# Reshaping a minibinder against the ribonuclease VapC

The binder covered a largely helical surface of the bacterial ribonuclease VapC, where hydrophobic side chains lay among charged ones. This 63-residue minibinder met it with one helix and neighbouring strands and loops.

Target sequence: MRVLIDTNIWLDIVLGREEFYDPAFAVLCECIDGDEEMCVAATTLKDVFYIVERLQGAEAAYGAVERMLELARVVAVDDLVCRRALDLERPDYEDGIIAAAAEADAVDLIVTRDEDAFAEAAARRLTPVQLMVECGWEVAAI

Starting binder: MSDMRIRAEFITPDVLDVEVVSDDPFDAYAVLRALSQQGWRARAYMSRLEDGTYLFELIRRRR

Predicted starting complex, target first:
Amino acid sequence: MRVLIDTNIWLDIVLGREEFYDPAFAVLCECIDGDEEMCVAATTLKDVFYIVERLQGAEAAYGAVERMLELARVVAVDDLVCRRALDLERPDYEDGIIAAAAEADAVDLIVTRDEDAFAEAAARRLTPVQLMVECGWEVAAI
Amino acid sequence: MSDMRIRAEFITPDVLDVEVVSDDPFDAYAVLRALSQQGWRARAYMSRLEDGTYLFELIRRRR
């Protein structure tokens, strides 16, 4: 199964966002354990770099991108994707690009915390918590 | 560069407990991926963000 991991999920892990960290960690573990193909949008890499660079410096930002590329395959953002994203008016163009890139790559599932972000996407959309419930797993704190 | 420690213990020949300690959660993913490629399947995983501890309980995949 091809699973696109949205920008916020990567940030939850990279930045250790306490409220959201445990479900995000578990989702990537499920993908690895199930031998799922994790995907990342090319624009997500840029966004993660930008945010991490501002908060933790350039070395940390390059490290984050490198580690993301070790886990995930990049889905392309090309001319057709950018044009298709204009047809996906909601909620904004950035989400439209991710939805169009997922469509072009035949991604099966988008994992995001924002259920509204990909409302017009062809792929299924689940939050980390919804995916864990669907798989019958609960995230355990130690 | 984070310091990573790995401890592994066979509970039975088919059940393996692995502890990863690292300040980088991607180290835990790399360990899990390597174990999965060697024929192990996780049946439980836990994390403790405050001290960077990651625990996997794994079982051997059947052929």

All structures and binding outcomes here came from computation, not experiment. Each mutant carried one binder replacement and was compared with the working design, the best sequence up to that point.

## 1. Y45L

The binder's loop residue Y45 lay against target C29 and W137 and hydrogen-bonded to E30. Y45L was a predicted loss for binding. The mutant could not be placed reliably on the target, perhaps because leucine gave up both the ring and the hydrogen bond.

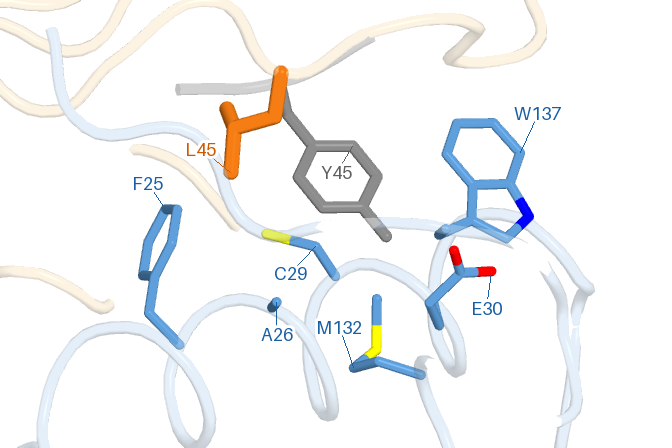
Y45L overlaid on the earlier pose near target C29, E30 and W137, with the old side chain gray, the new one orange and target residues blue. The close-ups each come from a single predicted structure, whose polar contacts are dashed; the text counts only contacts that most of the models share.

## 2. M46W

Next along the loop, M46 touched target I142. With M46W, recognition of the target was expected to continue essentially unaltered. Tryptophan kept that contact, reached target A140 and hydrogen-bonded to its backbone, but these additions at the target's tail apparently counted for little. Methionine stayed.

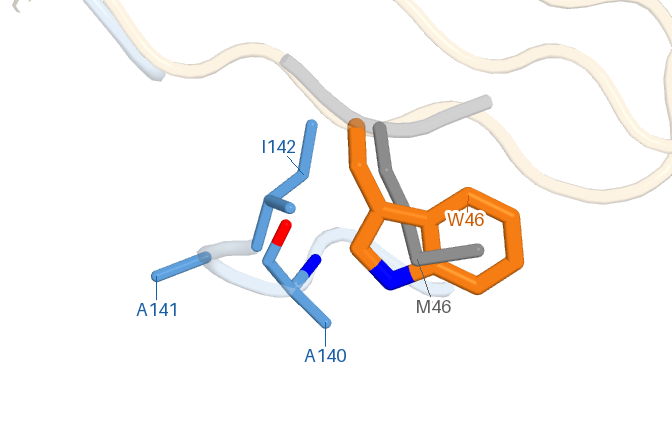
M46W beside target A140, A141 and I142.

## 3. Y45F

This replacement kept the ring that met target C29 and W137 but removed the hydroxyl available to E30. The Y45F mutant reduced predicted binding. Its placement was uncertain, suggesting that a ring alone was insufficient and the hydrogen bond mattered in this design.

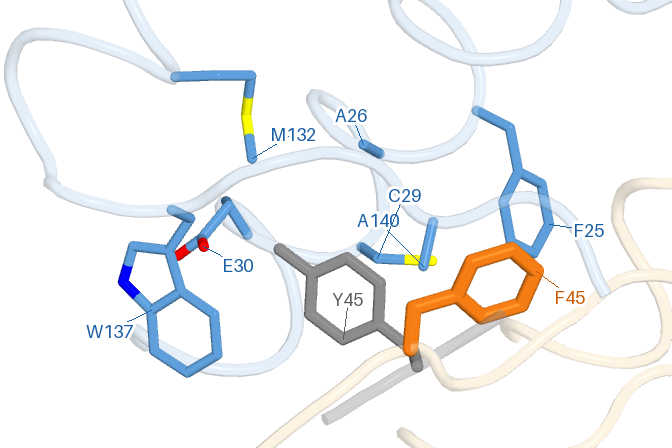
Y45F overlaid on the earlier pose near target C29, E30 and W137.

## 4. F56Y

F56, on binder strand 5, only grazed target C29. Once F56Y was in the sequence, predicted affinity was lower. No dependable pose emerged, though the added hydroxyl may have been awkward in nonpolar surroundings.

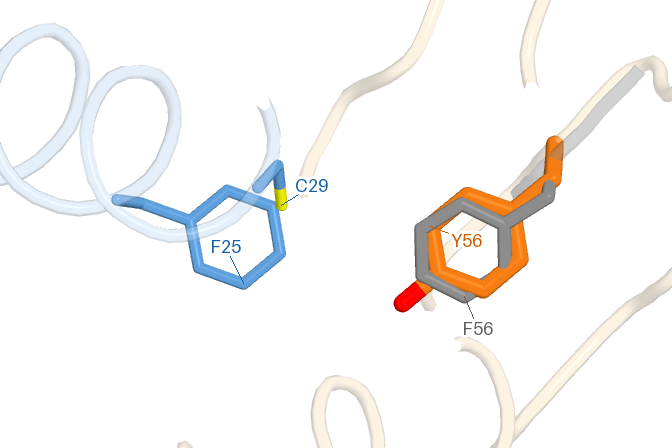
F56Y overlaid on the earlier pose near target F25 and C29.

## 5. A42F

A42, on strand 3, made a backbone hydrogen bond to target D33. A42F was a computed loss for binding. The model settled on no convincing arrangement, possibly because the rigid ring was too bulky here.

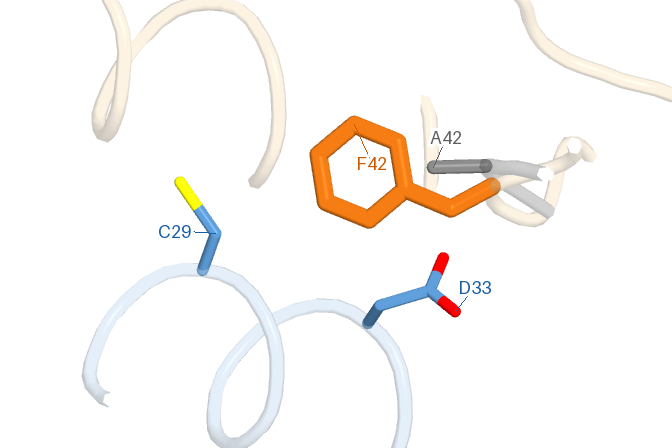
A42F overlaid on the earlier pose near target C29 and D33.

## 6. S36M

S36, on the binder's helix, brushed target I32 and D33. With S36M, recognition was predicted to deteriorate. The mutant's position was unresolved, so crowding by the longer side chain remained only a guess.

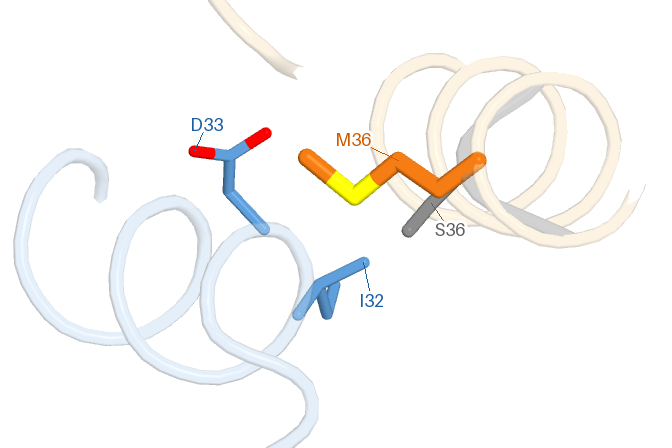
S36M overlaid on the earlier pose near target I32 and D33.

## 7. A42V

Valine added two methyl groups to the alanine whose backbone bonded to target D33. The A42V mutant reduced modelled binding. It too lacked a trustworthy pose; branching so near the backbone may have added bulk without useful reach.

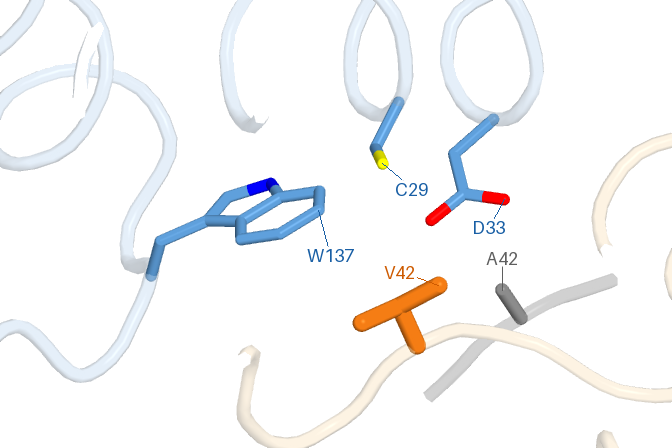
A42V near target C29, D33 and W137.

## 8. A42L

Leucine put a longer, branched side chain on the same residue, anchored by its backbone to target D33. Once A42L was in the sequence, predicted affinity was far higher, and this mutant became the working design.

L42 kept the hydrogen bond and nestled against target D33 and W137. Binder F26 also gained a backbone hydrogen bond to target R67, and binder Y45 reached target F25. Leucine probably offered reach that valine lacked, with more flexibility than phenylalanine.

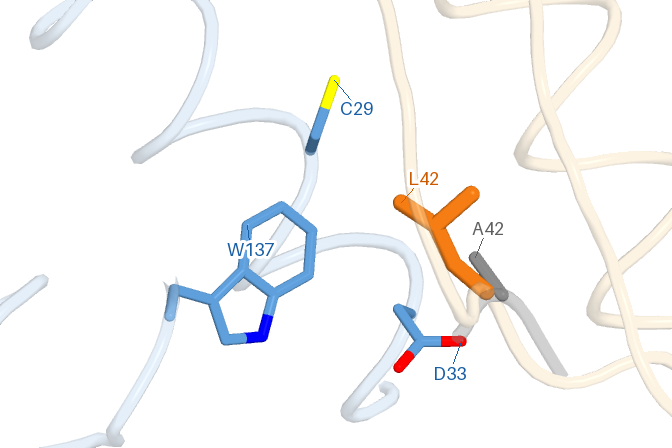
A42L near target C29, D33 and W137.

## 9. F56Q

In the new working design, F56 rested against target F25. F56Q was a large predicted loss for binding.

Glutamine still touched target F25 and hydrogen-bonded to Y21, against which binder Y54 now also leaned. However, binder F26 lost target M68, and binder L49 lost target Y21. Together with F56Y, this suggested that position 56 needed a nonpolar side chain, perhaps partly to support the binder's fold.

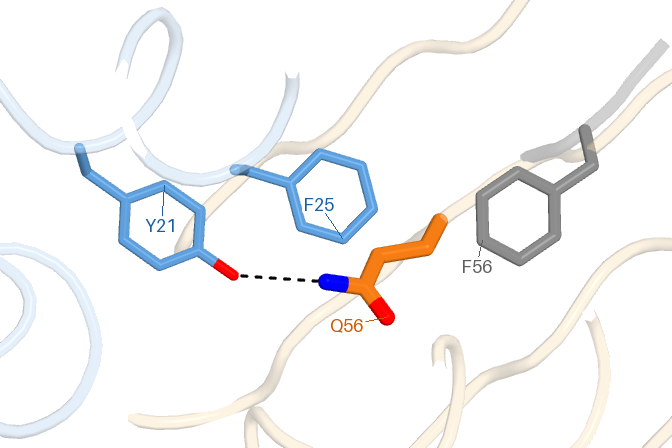
F56Q near target Y21 and F25, with the old binder overlaid on the new pose.

## 10. D27A

D27, on the binder's helix, formed a salt bridge with target R67. With D27A, recognition was expected to deteriorate. Alanine made no lasting contact, and the backbone bond from binder F26 to R67 disappeared too. The acid likely held the arginine in place for both interactions.

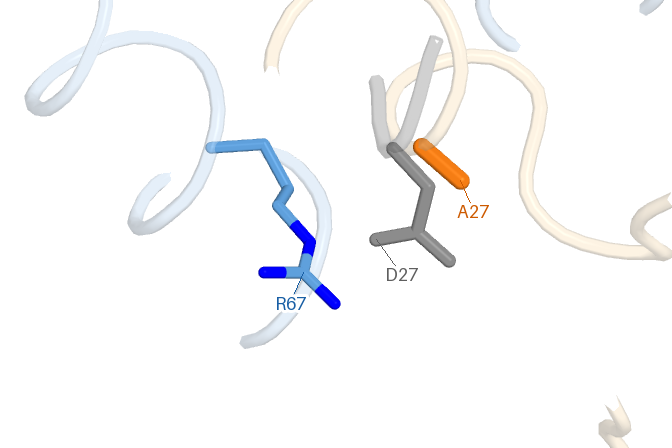
D27A beside target R67.

## 11. F26I

The helix residue F26 sat among target W10, I13, V14, R67, M68 and L71, with its backbone bonded to R67. The F26I mutant sharply reduced predicted binding. No reliable complex was obtained. Isoleucine, though hydrophobic, probably could not fill the space occupied by the broad ring.

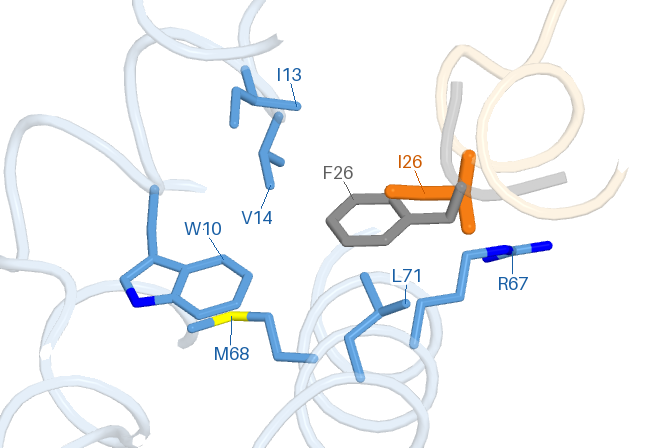
F26I among target W10, I13, V14, R67, M68 and L71.

## 12. Y29L

One helical turn along, Y29 touched target I13, F25, L28, C29, I32 and L71 and hydrogen-bonded to the backbone of F25. Once Y29L was in the sequence, predicted affinity was higher, and the replacement joined A42L in the working design.

Leucine retained target F25, L28, I32 and L71 but gave up the rest, while binder F26 lost target M68. The contacts alone did not explain the gain; a compact, nonpolar side chain may simply have fitted this hydrophobic groove better.

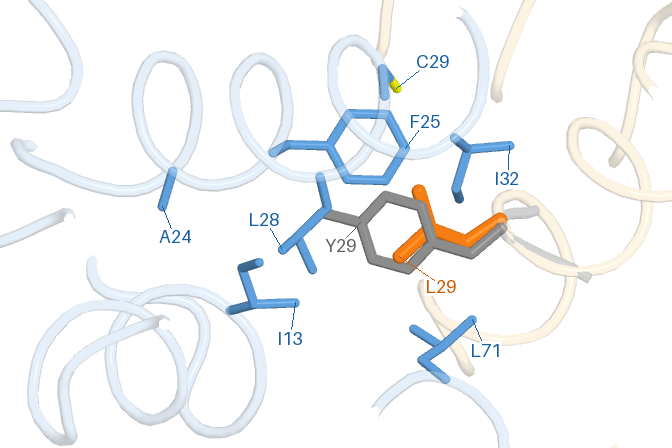
Y29L among target I13, F25, L28, C29, I32 and L71.

## 13. Y45L

By now Y45 lay against target F25, A26 and W137, without its original bond to E30. In this background, Y45L was a predicted gain for binding and was carried forward.

Leucine touched only target W137, but its neighbours rearranged. Binder M46 moved from target I142 to F25 and C29, and binder R48 met target Y21, while binder L49 left target G16 and Y21. With the E30 bond already gone, a smaller residue plausibly cost little and made room for M46. The same replacement had scored as a loss in the first mutant, so its value depended on the surrounding sequence.

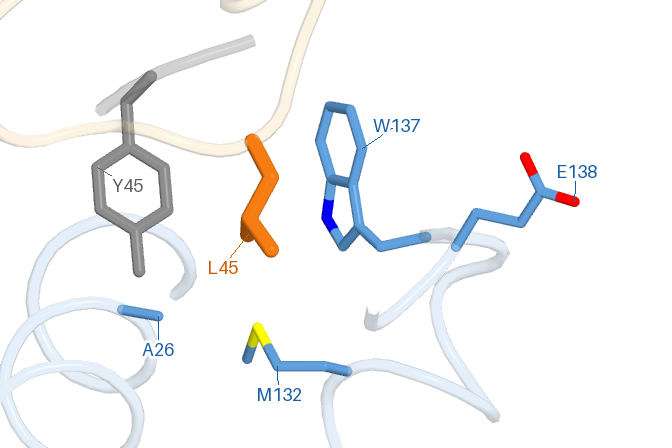
Y45L near target A26, M132, W137 and E138, with the old binder overlaid on the new pose.

## 14. S47T

S47, on strand 4, had no persistent target contact in the working design. With S47T, recognition was predicted to remain about the same. Threonine also stayed clear of the target, which likely made its extra methyl group irrelevant. Serine was retained.

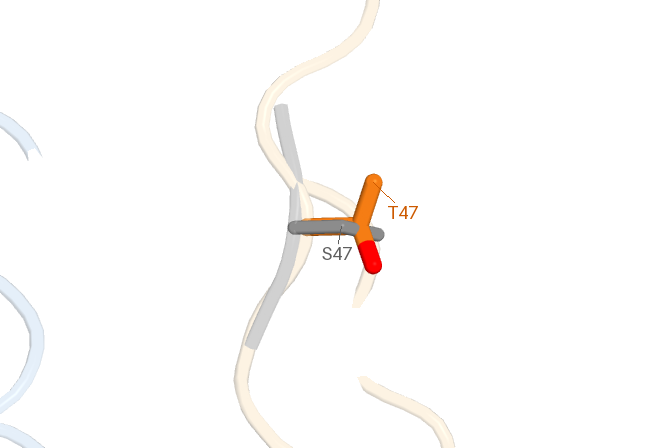
S47T, with no target residue close enough to draw.

## 15. L58F

L58, on strand 5, likewise made no sustained contact with the target. The L58F mutant reduced computed binding. Phenylalanine made none either, although binder R33 gained contact with target I32. The interface offered no clear explanation; the ring may have disturbed the binder's own packing.

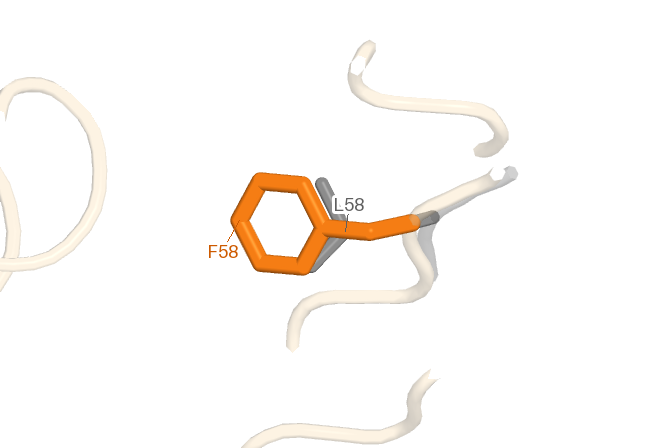
L58F, with no target residue near enough to show.

## 16. R41E

R41, on strand 3, only skimmed target D33. Once R41E was in the sequence, predicted affinity was lower. Glutamate remained marginally in contact, and binder S36 lost a hydrogen bond to the backbone of target I32. Placing a negative charge near D33 probably introduced repulsion.

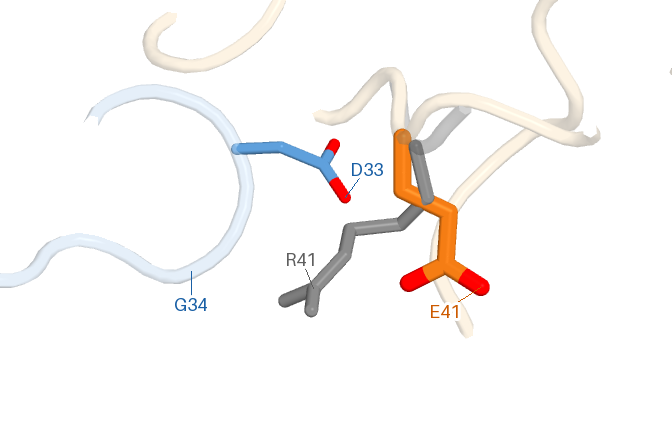
R41E near target D33 and G34.

## The final design

The best design was the thirteenth mutant, combining Y29L, A42L and Y45L. Its predicted binding was far better than that of the start, and its interface was modelled with confidence.

Final binder: MSDMRIRAEFITPDVLDVEVVSDDPFDALAVLRALSQQGWRLRALMSRLEDGTYLFELIRRRR

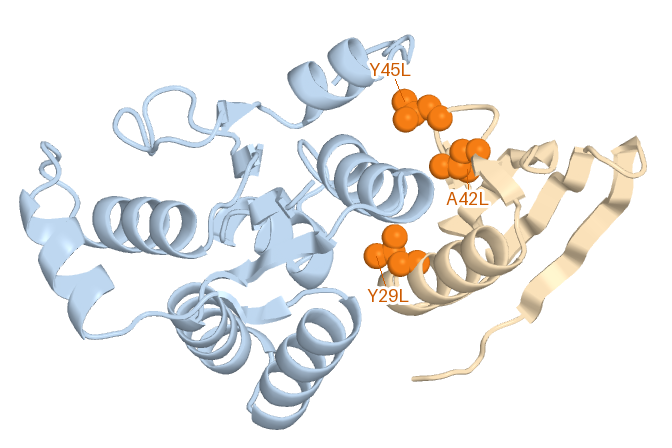
The final complex, with the target pale blue, the binder pale orange and side chains changed from the start as orange spheres.

## What this target wants from a binder

The predictions favored a hydrophobic helix face, with phenylalanine at binder position 26 against target V14, M68 and L71, and leucine at 29 against target F25, L28 and I32. Binder D24 and D27 paired with target R67, although only D27 was tested.

Beside the helix, they favored leucine at 42, reaching target D33 and W137, and phenylalanine at 56, against target F25. Leucine at 45 helped only with L29 and L42 present. In the final model, binder M46 covered target F25 and C29, and binder R48 formed a salt bridge with target D22.

The predictions disfavored isoleucine at 26, loss of the acid at 27, methionine at 36, a negative charge at 41, valine or phenylalanine at 42, polar groups at 56 and a ring at 58. Overall, they favored side chains shaped to fit this surface over those that merely added contacts.